# A nanobody against a Rhodospirillaceae proteophosphoglycan

The starting design is a 120-residue nanobody that sits against its target, a proteophosphoglycan from Rhodospirillaceae, mainly through CDR2 and CDR3. All structures and binding changes described here are computational predictions, not observations.

Target sequence: MAGSYKKTKSSDMQLTEPSKQVERIADLESRIPIKDFEMRIAKDGVWYHQGKPIKRLPLVKLFASVLRKEEDESYWLVTPVEKGTIEVEDAPFLAVEVQRVISNENKPFNTDFSFRTNLDEVVTCGLEHPLRVDVDPETEEPNPYIVVRDGLEAKITRSVFYELIDAANERIIDGKRFLGIWSKGIFFQLGQIDTD

Starting design: QVQLVESGGALVQPGGSLRLSCAASGFTNDTYLMSWYRQAPGKEREWVAAILSIDNFTSYEDSVKGRFTISRDDARNTVYLQMNSLKPEDTAVYYCARYDFDPRVIEVYWGQGTQVTVSS

Computed backbone of the complex, before any changes:
């Protein structure tokens, strides 16, 4: 029972008063049984349970709060009492809005880009929340993502991506021309501009 | 301030039924998980069943599936464990626990426990 109620006493739990214990999920994880949640996150950001959409946003936010991405690219729900993989078709979040904000002076292009997800998380593009664009080698379609937390990404919607392109700047890197955005003093590439 | 109070534990014969209650008071958070745990003599405390505060998502430890049912009555702030087809190995002190969620830190609250004894 490492990190369990037996080792983590906060107060007079066994004597006079109800007690609170603060435990980290990582300390509990080895003891948590594996369950098939029968859950899927679709490309459009809708969560399904047993093939039916979960319509209640607070429930979706609760499940998202216990979502983890492992190094093998699998996605897990890890609760205090059970854990298991779920299917994620593309990314677990969508970035559905972006706001360009004038940041502090003394930065290149003193602008920050903040994204809001379909679950109302807000992140500012930068070192902790980097933006990347995958280009499909067959279709050449860009697939843009931003990191929300702990390796969990939001797919940037087409409309938001067009807003980024409209606000983008050119930069020449190693003789090649790129479109990108400056955020938190860092240039994030959106795509290479063909010169022919 | 915050309290969890279990009740309903008793001595029953194998094959019998009991309903345990866990009454909660003083809590304000709407997003939580309620669980039942049990601890048999000389053994570690183990998880039995859980129910979310939102929707009626439930889960059960394998040995109690089909025999035990967890349910929630929001009007009374009470969670129940209906235990049917009881076996001697179900003998334990049963605790309810409440988990208030934070992505990295979970606050857990425990009741004092209620004794269930299944003996012929």
């Amino acid at each position: 029972m490492a990190g369990s109620y037996k080792k983590t006493k906060s107060s007079d739990m066994q004597l006079t008063e109800p007690s609170k214990q603060v435990e980290r999920i990582a300390d509990l994880e080895s003891r948590i049984p594996i369950k098939d949640f029968e859950m899927r996150i679709a490309k459009d950001g809708v969560w399904y349970h047993q093939g039916k959409p979960i319509k209640r946003l607070p429930l979706v936010k609760l499940f998202a709060s216990v979502l983890r991405k492992e190094e093998d690219e699998s996605y897990w729900l890890v609760t205090p009492v059970e854990k298991g993989t779920i299917e994620v078709e593309d990314a677990p979040f969508l970035a559905v809005e972006v706001q360009r904000v004038i940041s502090n002076e003394n930065k290149p292009f003193n602008t920050d880009f903040s994204f809001r997800t379909n679950l109302d998380e807000v992140v500012t593009c930068g070192l902790e929340h980097p933006l990347r664009v995958d280009v499909d080698p067959e279709t050449e379609e860009p697939n843009p993502y931003i990191v929300v937390r702990d390796g969990l990404e939001a797919k940037i919607t087409r409309s938001v991506f067009y807003e980024l392109i409209d606000a983008a700047n050119e930069r020449i890197i190693d003789g090649k021309r790129f479109l990108g955005i400056w955020s938190k003093g860092i240039f994030f590439q959106l795509g290479q501009i063909d010169t022919d | 301030q915050v309290q969890l109070v279990e009740s309903g534990g008793a001595l029953v014969q194998p094959g019998g039924s009991l309903r345990l209650s866990c009454a909660a008071s003083g809590f304000t958070n709407d997003t939580y998980l309620m669980s039942w745990y049990r601890q048999a003599p000389g053994k570690e405390r183990e998880w039995v069943a859980a129910i979310l505060s939102i929707d009626n998502f439930t889960s059960y430890e394998d040995s109690v599936k089909g025999r035990f049912t967890i349910s929630r009555d929001d009007a009374r702030n009470t969670v129940y464990l209906q235990m049917n087809s009881l076996k001697p190995e179900d003998t334990a002190v049963y605790y309810c626990a409440r988990y208030d969620f934070d992505p990295r830190v979970i606050e857990v609250y425990w009741g004092q426990g209620t004794q269930v004894t299944v003996s012929s």

Numbering is sequential along each chain, not by an antibody scheme. In CDR2, L52, I54, D55 and F57 cover a hydrophobic target helix bearing P58, L59, L62 and F63. The binder's L33, W47, A50 and Y99 gather around the target loop at P80 and V81, and its F101 bridges loop and helix. Further along CDR3, I106 and V108 form backbone hydrogen bonds with a target strand at E23 and Q21.

## The helix, the loop and the strand

The first candidate makes the changes L52T and V105N, and the predicted effect on binding is negative. L52 rests on target L62 and F63, and V105 on target V22. The variant cannot be placed reliably, so its contacts are unknown, but both polar replacements plausibly suit these hydrophobic partners less well.

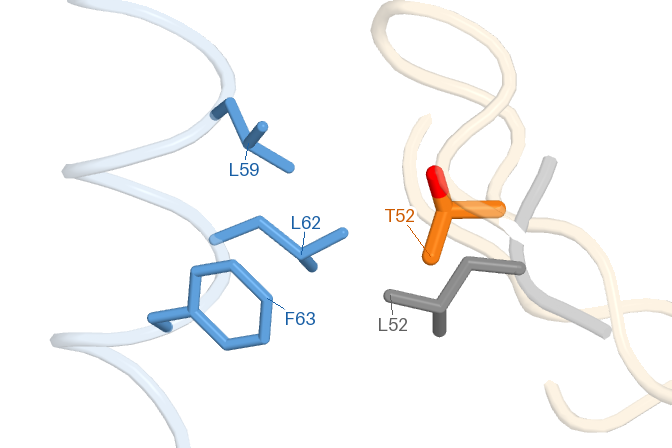
L52T near target L59, L62 and F63, with the old side chain gray, the new one orange and target residues blue. Dashes in these pictures mark polar contacts in a single prediction; only those that persist from model to model count as bonds in the text.

The pair S35I and E107W likely disfavors complex formation. S35 in CDR1 only grazes target V81, while E107 forms a salt bridge with target K20. No dependable structure emerges. Tryptophan cannot keep that salt bridge, although the added bulk at either position could also be responsible.

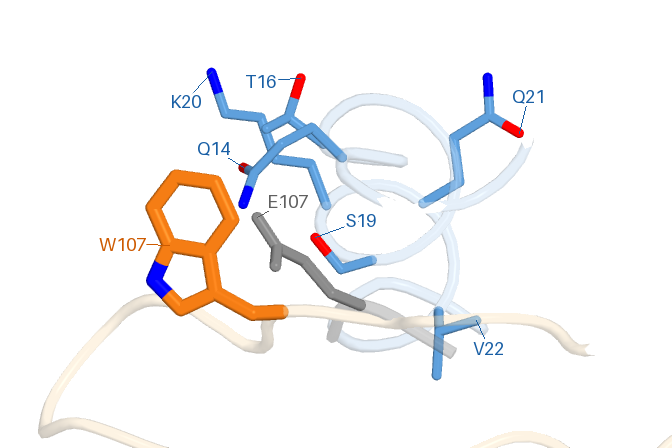
E107W beside target S19, K20, Q21 and V22.

Swap in Y99E and R104E, and the nanobody is predicted to bind more weakly than the start. Y99 lies against target P80, and R104 pairs with target D150. The new arrangement is uncertain, but keeping the old one would put one carboxylate by a nonpolar ring and another near an aspartate.

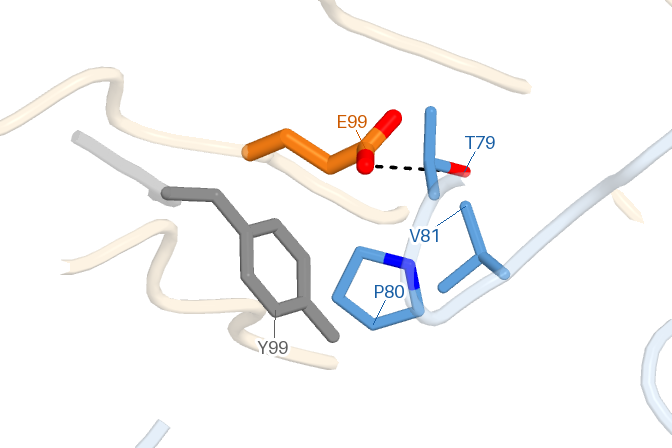
Y99E beside target T79, P80 and V81.

For S59R with V108S, the computed verdict is favorable. S59 in CDR2 hydrogen-bonds to target E82; arginine lies against that glutamate, forms a salt bridge with it and reaches the backbone of target D36. S108 gives up valine's packing on target Q21 but retains the backbone hydrogen bond.

The binder also shifts: its R104 trades target D150 for a backbone bond with target I25, and its I106 meets target L28. Either change could drive the gain, and both are carried into the best design so far.

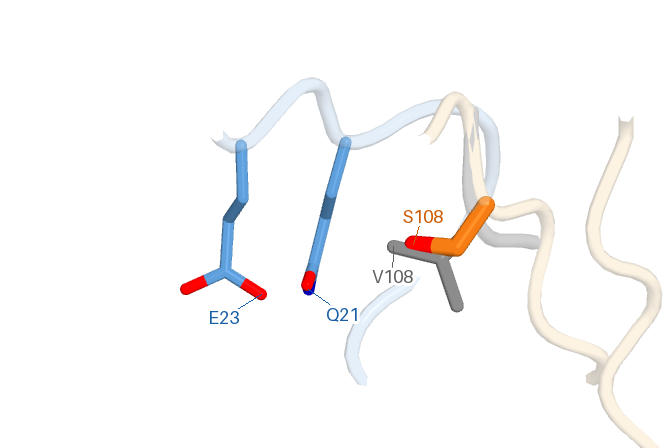
V108S beside target Q21 and E23.

## Around the target's P80 and V81

Carrying S35K, the nanobody is probably a much weaker binder than the best design so far. The small serine sits at the fringe of target V81, and the lysine variant yields no trustworthy pose. This single change suggests that a long, charged side chain fits poorly beside the hydrophobic loop.

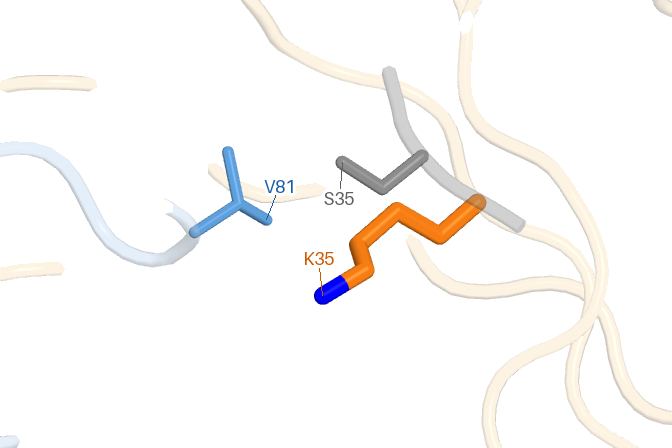
S35K beside target V81.

The modelled effect of Y99E with R104P is negative. E99 still touches target P80, P104 keeps the backbone bond to target I25, and the binder's D55 gains contact with target R56. These contacts do not explain the decline. Partly burying a glutamate or constraining CDR3 with proline are both possible costs.

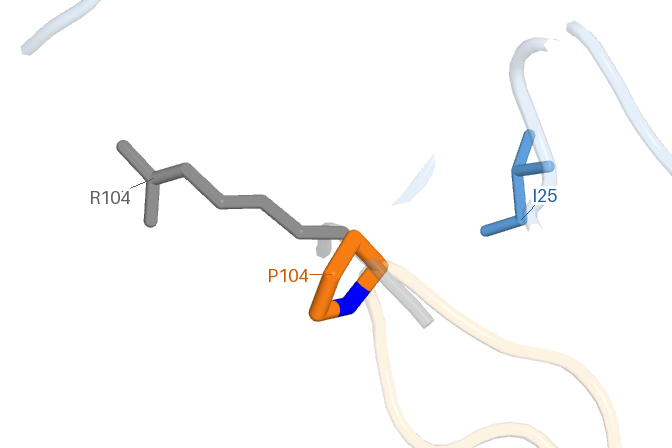
R104P beside target I25.

Together, L33M and F57W likely favor complex formation. Methionine in CDR1 covers target P80 and V81 just as leucine does. Tryptophan in CDR2 keeps phenylalanine's contacts with target H49 and F63 but not M39, and the binder's A50 gains contact with target V81. A flexible chain and a broader ring may fill these surfaces better, though their contributions cannot be separated. Both join the best design so far.

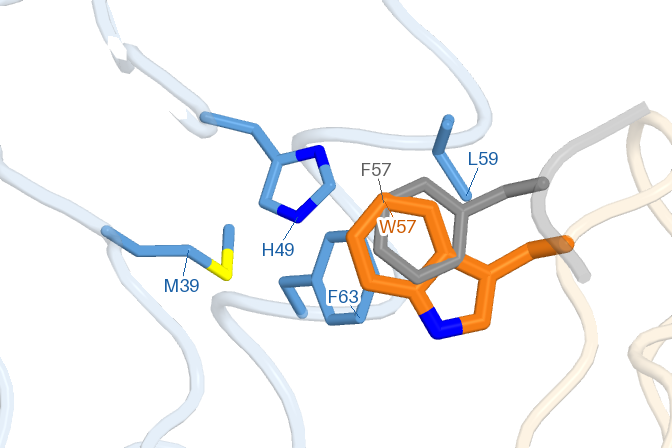
F57W among target M39, H49, L59 and F63.

## CDR3 between strand and helix

Swap in Y99H and E107K, and predicted binding stays about level with the best design so far. Histidine keeps tyrosine's contact with target P80. Lysine loses glutamate's packing on target K20 and V22 and its salt bridge to that K20, finding no lasting partner.

The pose shifts, bringing the binder's Y37 into a hydrogen bond with the backbone of target P80, while its V2, D55 and F101 lose some packing. The salt bridge appears dispensable here, perhaps through compensation. Neither change is kept.

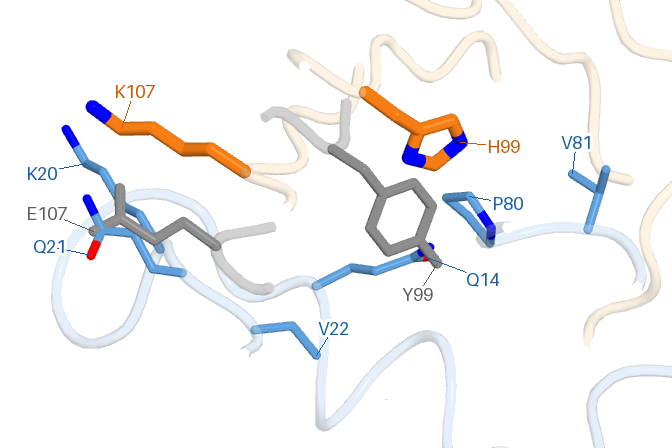
E107K and Y99H with target K20, Q21, V22, P80 and V81.

For Y99M with F101N, the predicted verdict is strongly unfavorable. Y99 touches target P80, whereas F101 spans target L62, V66 and P80. The variant has no reliable placement. Replacing that bridging ring with a small polar amide is a plausible cause, but methionine may contribute.

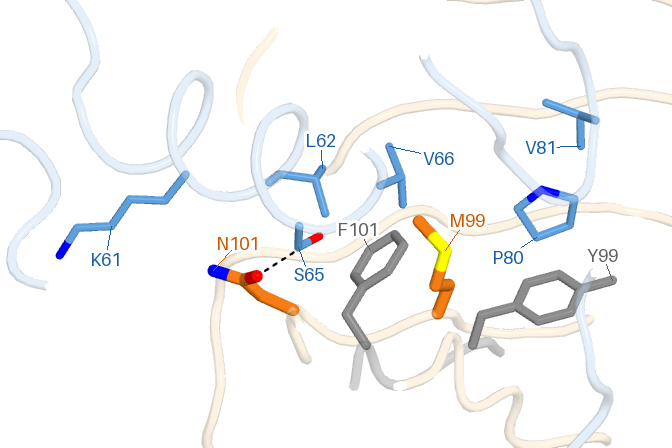
F101N and Y99M with target L62, V66, P80 and V81.

## The CDR2 face

Carrying the reversion R59S, the nanobody probably binds much like the best design so far. Serine hydrogen-bonds to target E82, replacing arginine's salt bridge there and losing its bond to target D36, while packing elsewhere is redistributed. Arginine stays in the design but seems unnecessary in this background, which hints that V108S matters in their earlier joint gain.

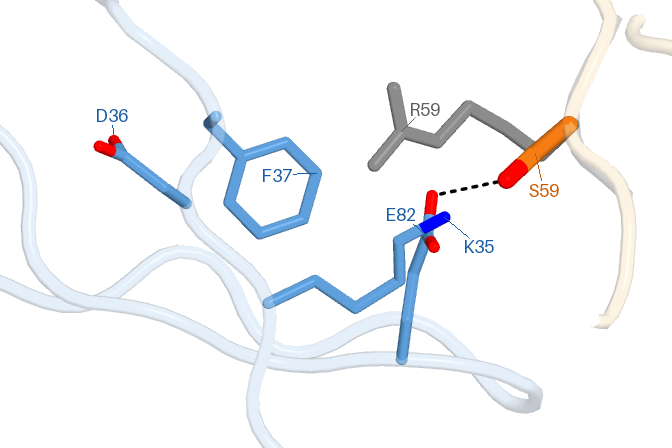
R59S near target K35, D36, F37 and E82.

The computed effect of L52W with W57Y is negative. Position 52 keeps target L62 but exchanges target F63 for T79. Tyrosine at 57 holds target F63 and loses H49, and the binder's A50 leaves target V81. Moving the largest ring from 57 to 52 may spoil the fit against the helix.

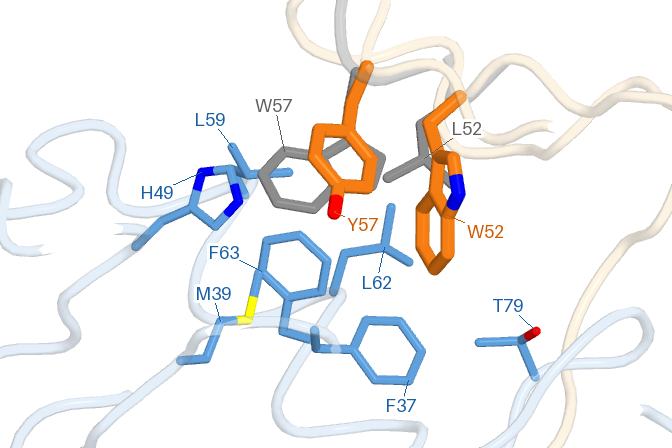
W57Y and L52W among target H49, L62, F63 and T79.

## CDR3 and the region around target I25

Combining F101E and I106L likely disfavors complex formation by a wide margin. F101 covers the hydrophobic patch between helix and loop, and I106 lies on target I25 and P80 while bonding to the backbone of target E23. No convincing pose results. Both candidates with a polar residue at 101 fare very poorly, suggesting a need for hydrophobic bulk, though neither isolates that position.

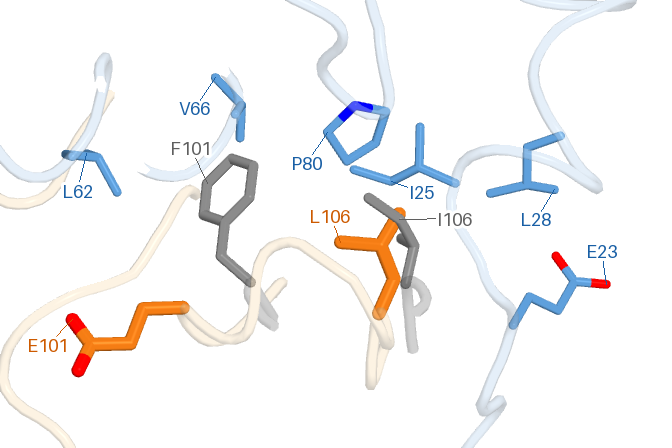
I106L and F101E with target E23, I25, L62, V66 and P80.

Swap in Y99I and R104S, and the nanobody is expected to bind about as well as the best design so far. Isoleucine preserves the contact with target P80. Serine makes a backbone bond to target I25, which arginine only brushes in this comparison, while the binder's A50, V105 and E107 lose some packing. Neither the ring at 99 nor the charge at 104 seems essential, but the pair is not adopted.

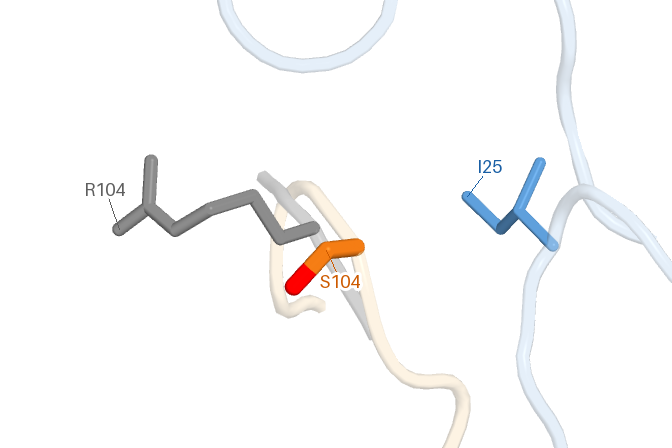
R104S beside target I25.

For D102L alone, the modelled verdict is favorable, and the change enters the best design so far. Both aspartate and leucine make only glancing contact with target I25. Elsewhere, the binder's Q1 meets target E17, its V105 meets target E23, and its R104 approaches the like-charged target R149. Direct contacts do not explain the gain; removing the charge may alter how CDR3 settles.

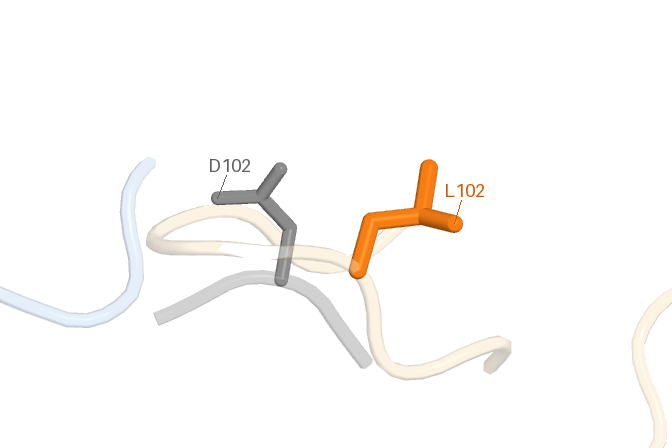
D102L, with no target residue close enough to be drawn.

Carrying I106V and Y109G, the nanobody is probably a weaker binder than the best design so far. V106 touches target Q21, losing isoleucine's packing on target I25, L28 and P80 and its backbone bond to target E23. Glycine gives up tyrosine's contact with target K20. The binder shifts, and its R104 loses the backbone bond to target I25. A new salt bridge from binder E107 to target R24 apparently cannot offset the disturbed strand pairing.

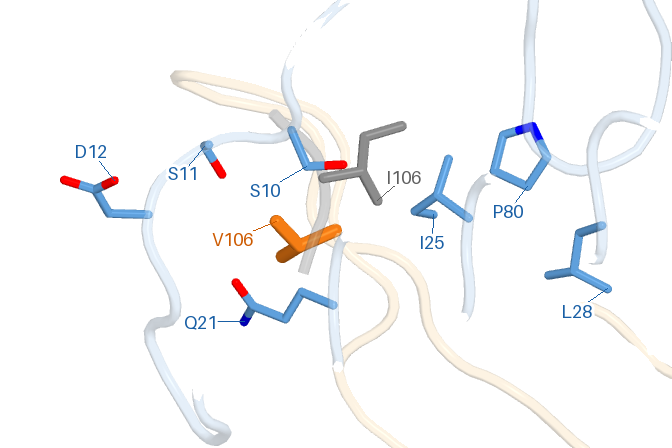
I106V with target Q21, I25, L28 and P80.

## The whole interface

The best design overall carries L33M, F57W, S59R, D102L and V108S. It is predicted to bind far better than the start, with moderate confidence in the modelled interface.

Final design: QVQLVESGGALVQPGGSLRLSCAASGFTNDTYMMSWYRQAPGKEREWVAAILSIDNWTRYEDSVKGRFTISRDDARNTVYLQMNSLKPEDTAVYYCARYDFLPRVIESYWGQGTQVTVSS

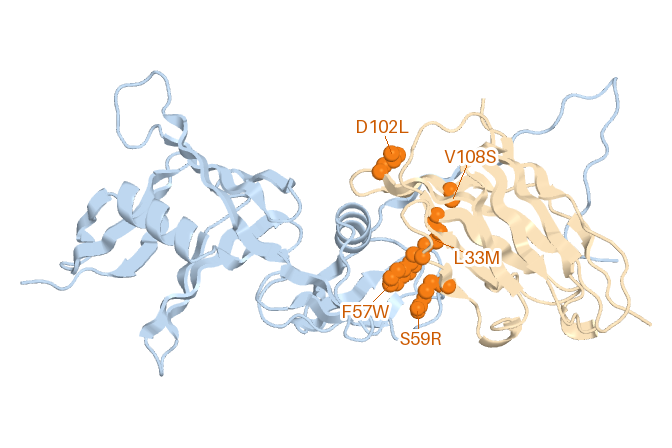
The final complex, with the target pale blue, the binder pale orange and side chains that differ from the start shown as orange spheres.

The predictions favor hydrophobic coverage of the target's helix and its P80 and V81 loop. On the binder, that means phenylalanine at 101, leucine at 52, and methionine at 33 together with tryptophan at 57. Along the target strand, they favor backbone pairing through isoleucine at 106 and serine at 108, flanked by valine at 105 and tyrosine at 109. Most of these preferences come from paired changes, whereas leucine over aspartate at 102 is tested alone.

Binder position 59 accepts arginine or serine opposite target E82, and 99 accepts tyrosine, histidine or isoleucine in the combinations tried. The predictions argue against lysine at 35 and, less directly, against polar residues at 101, glutamate at 99, threonine or tryptophan at 52, and trimming 106 and 109 together.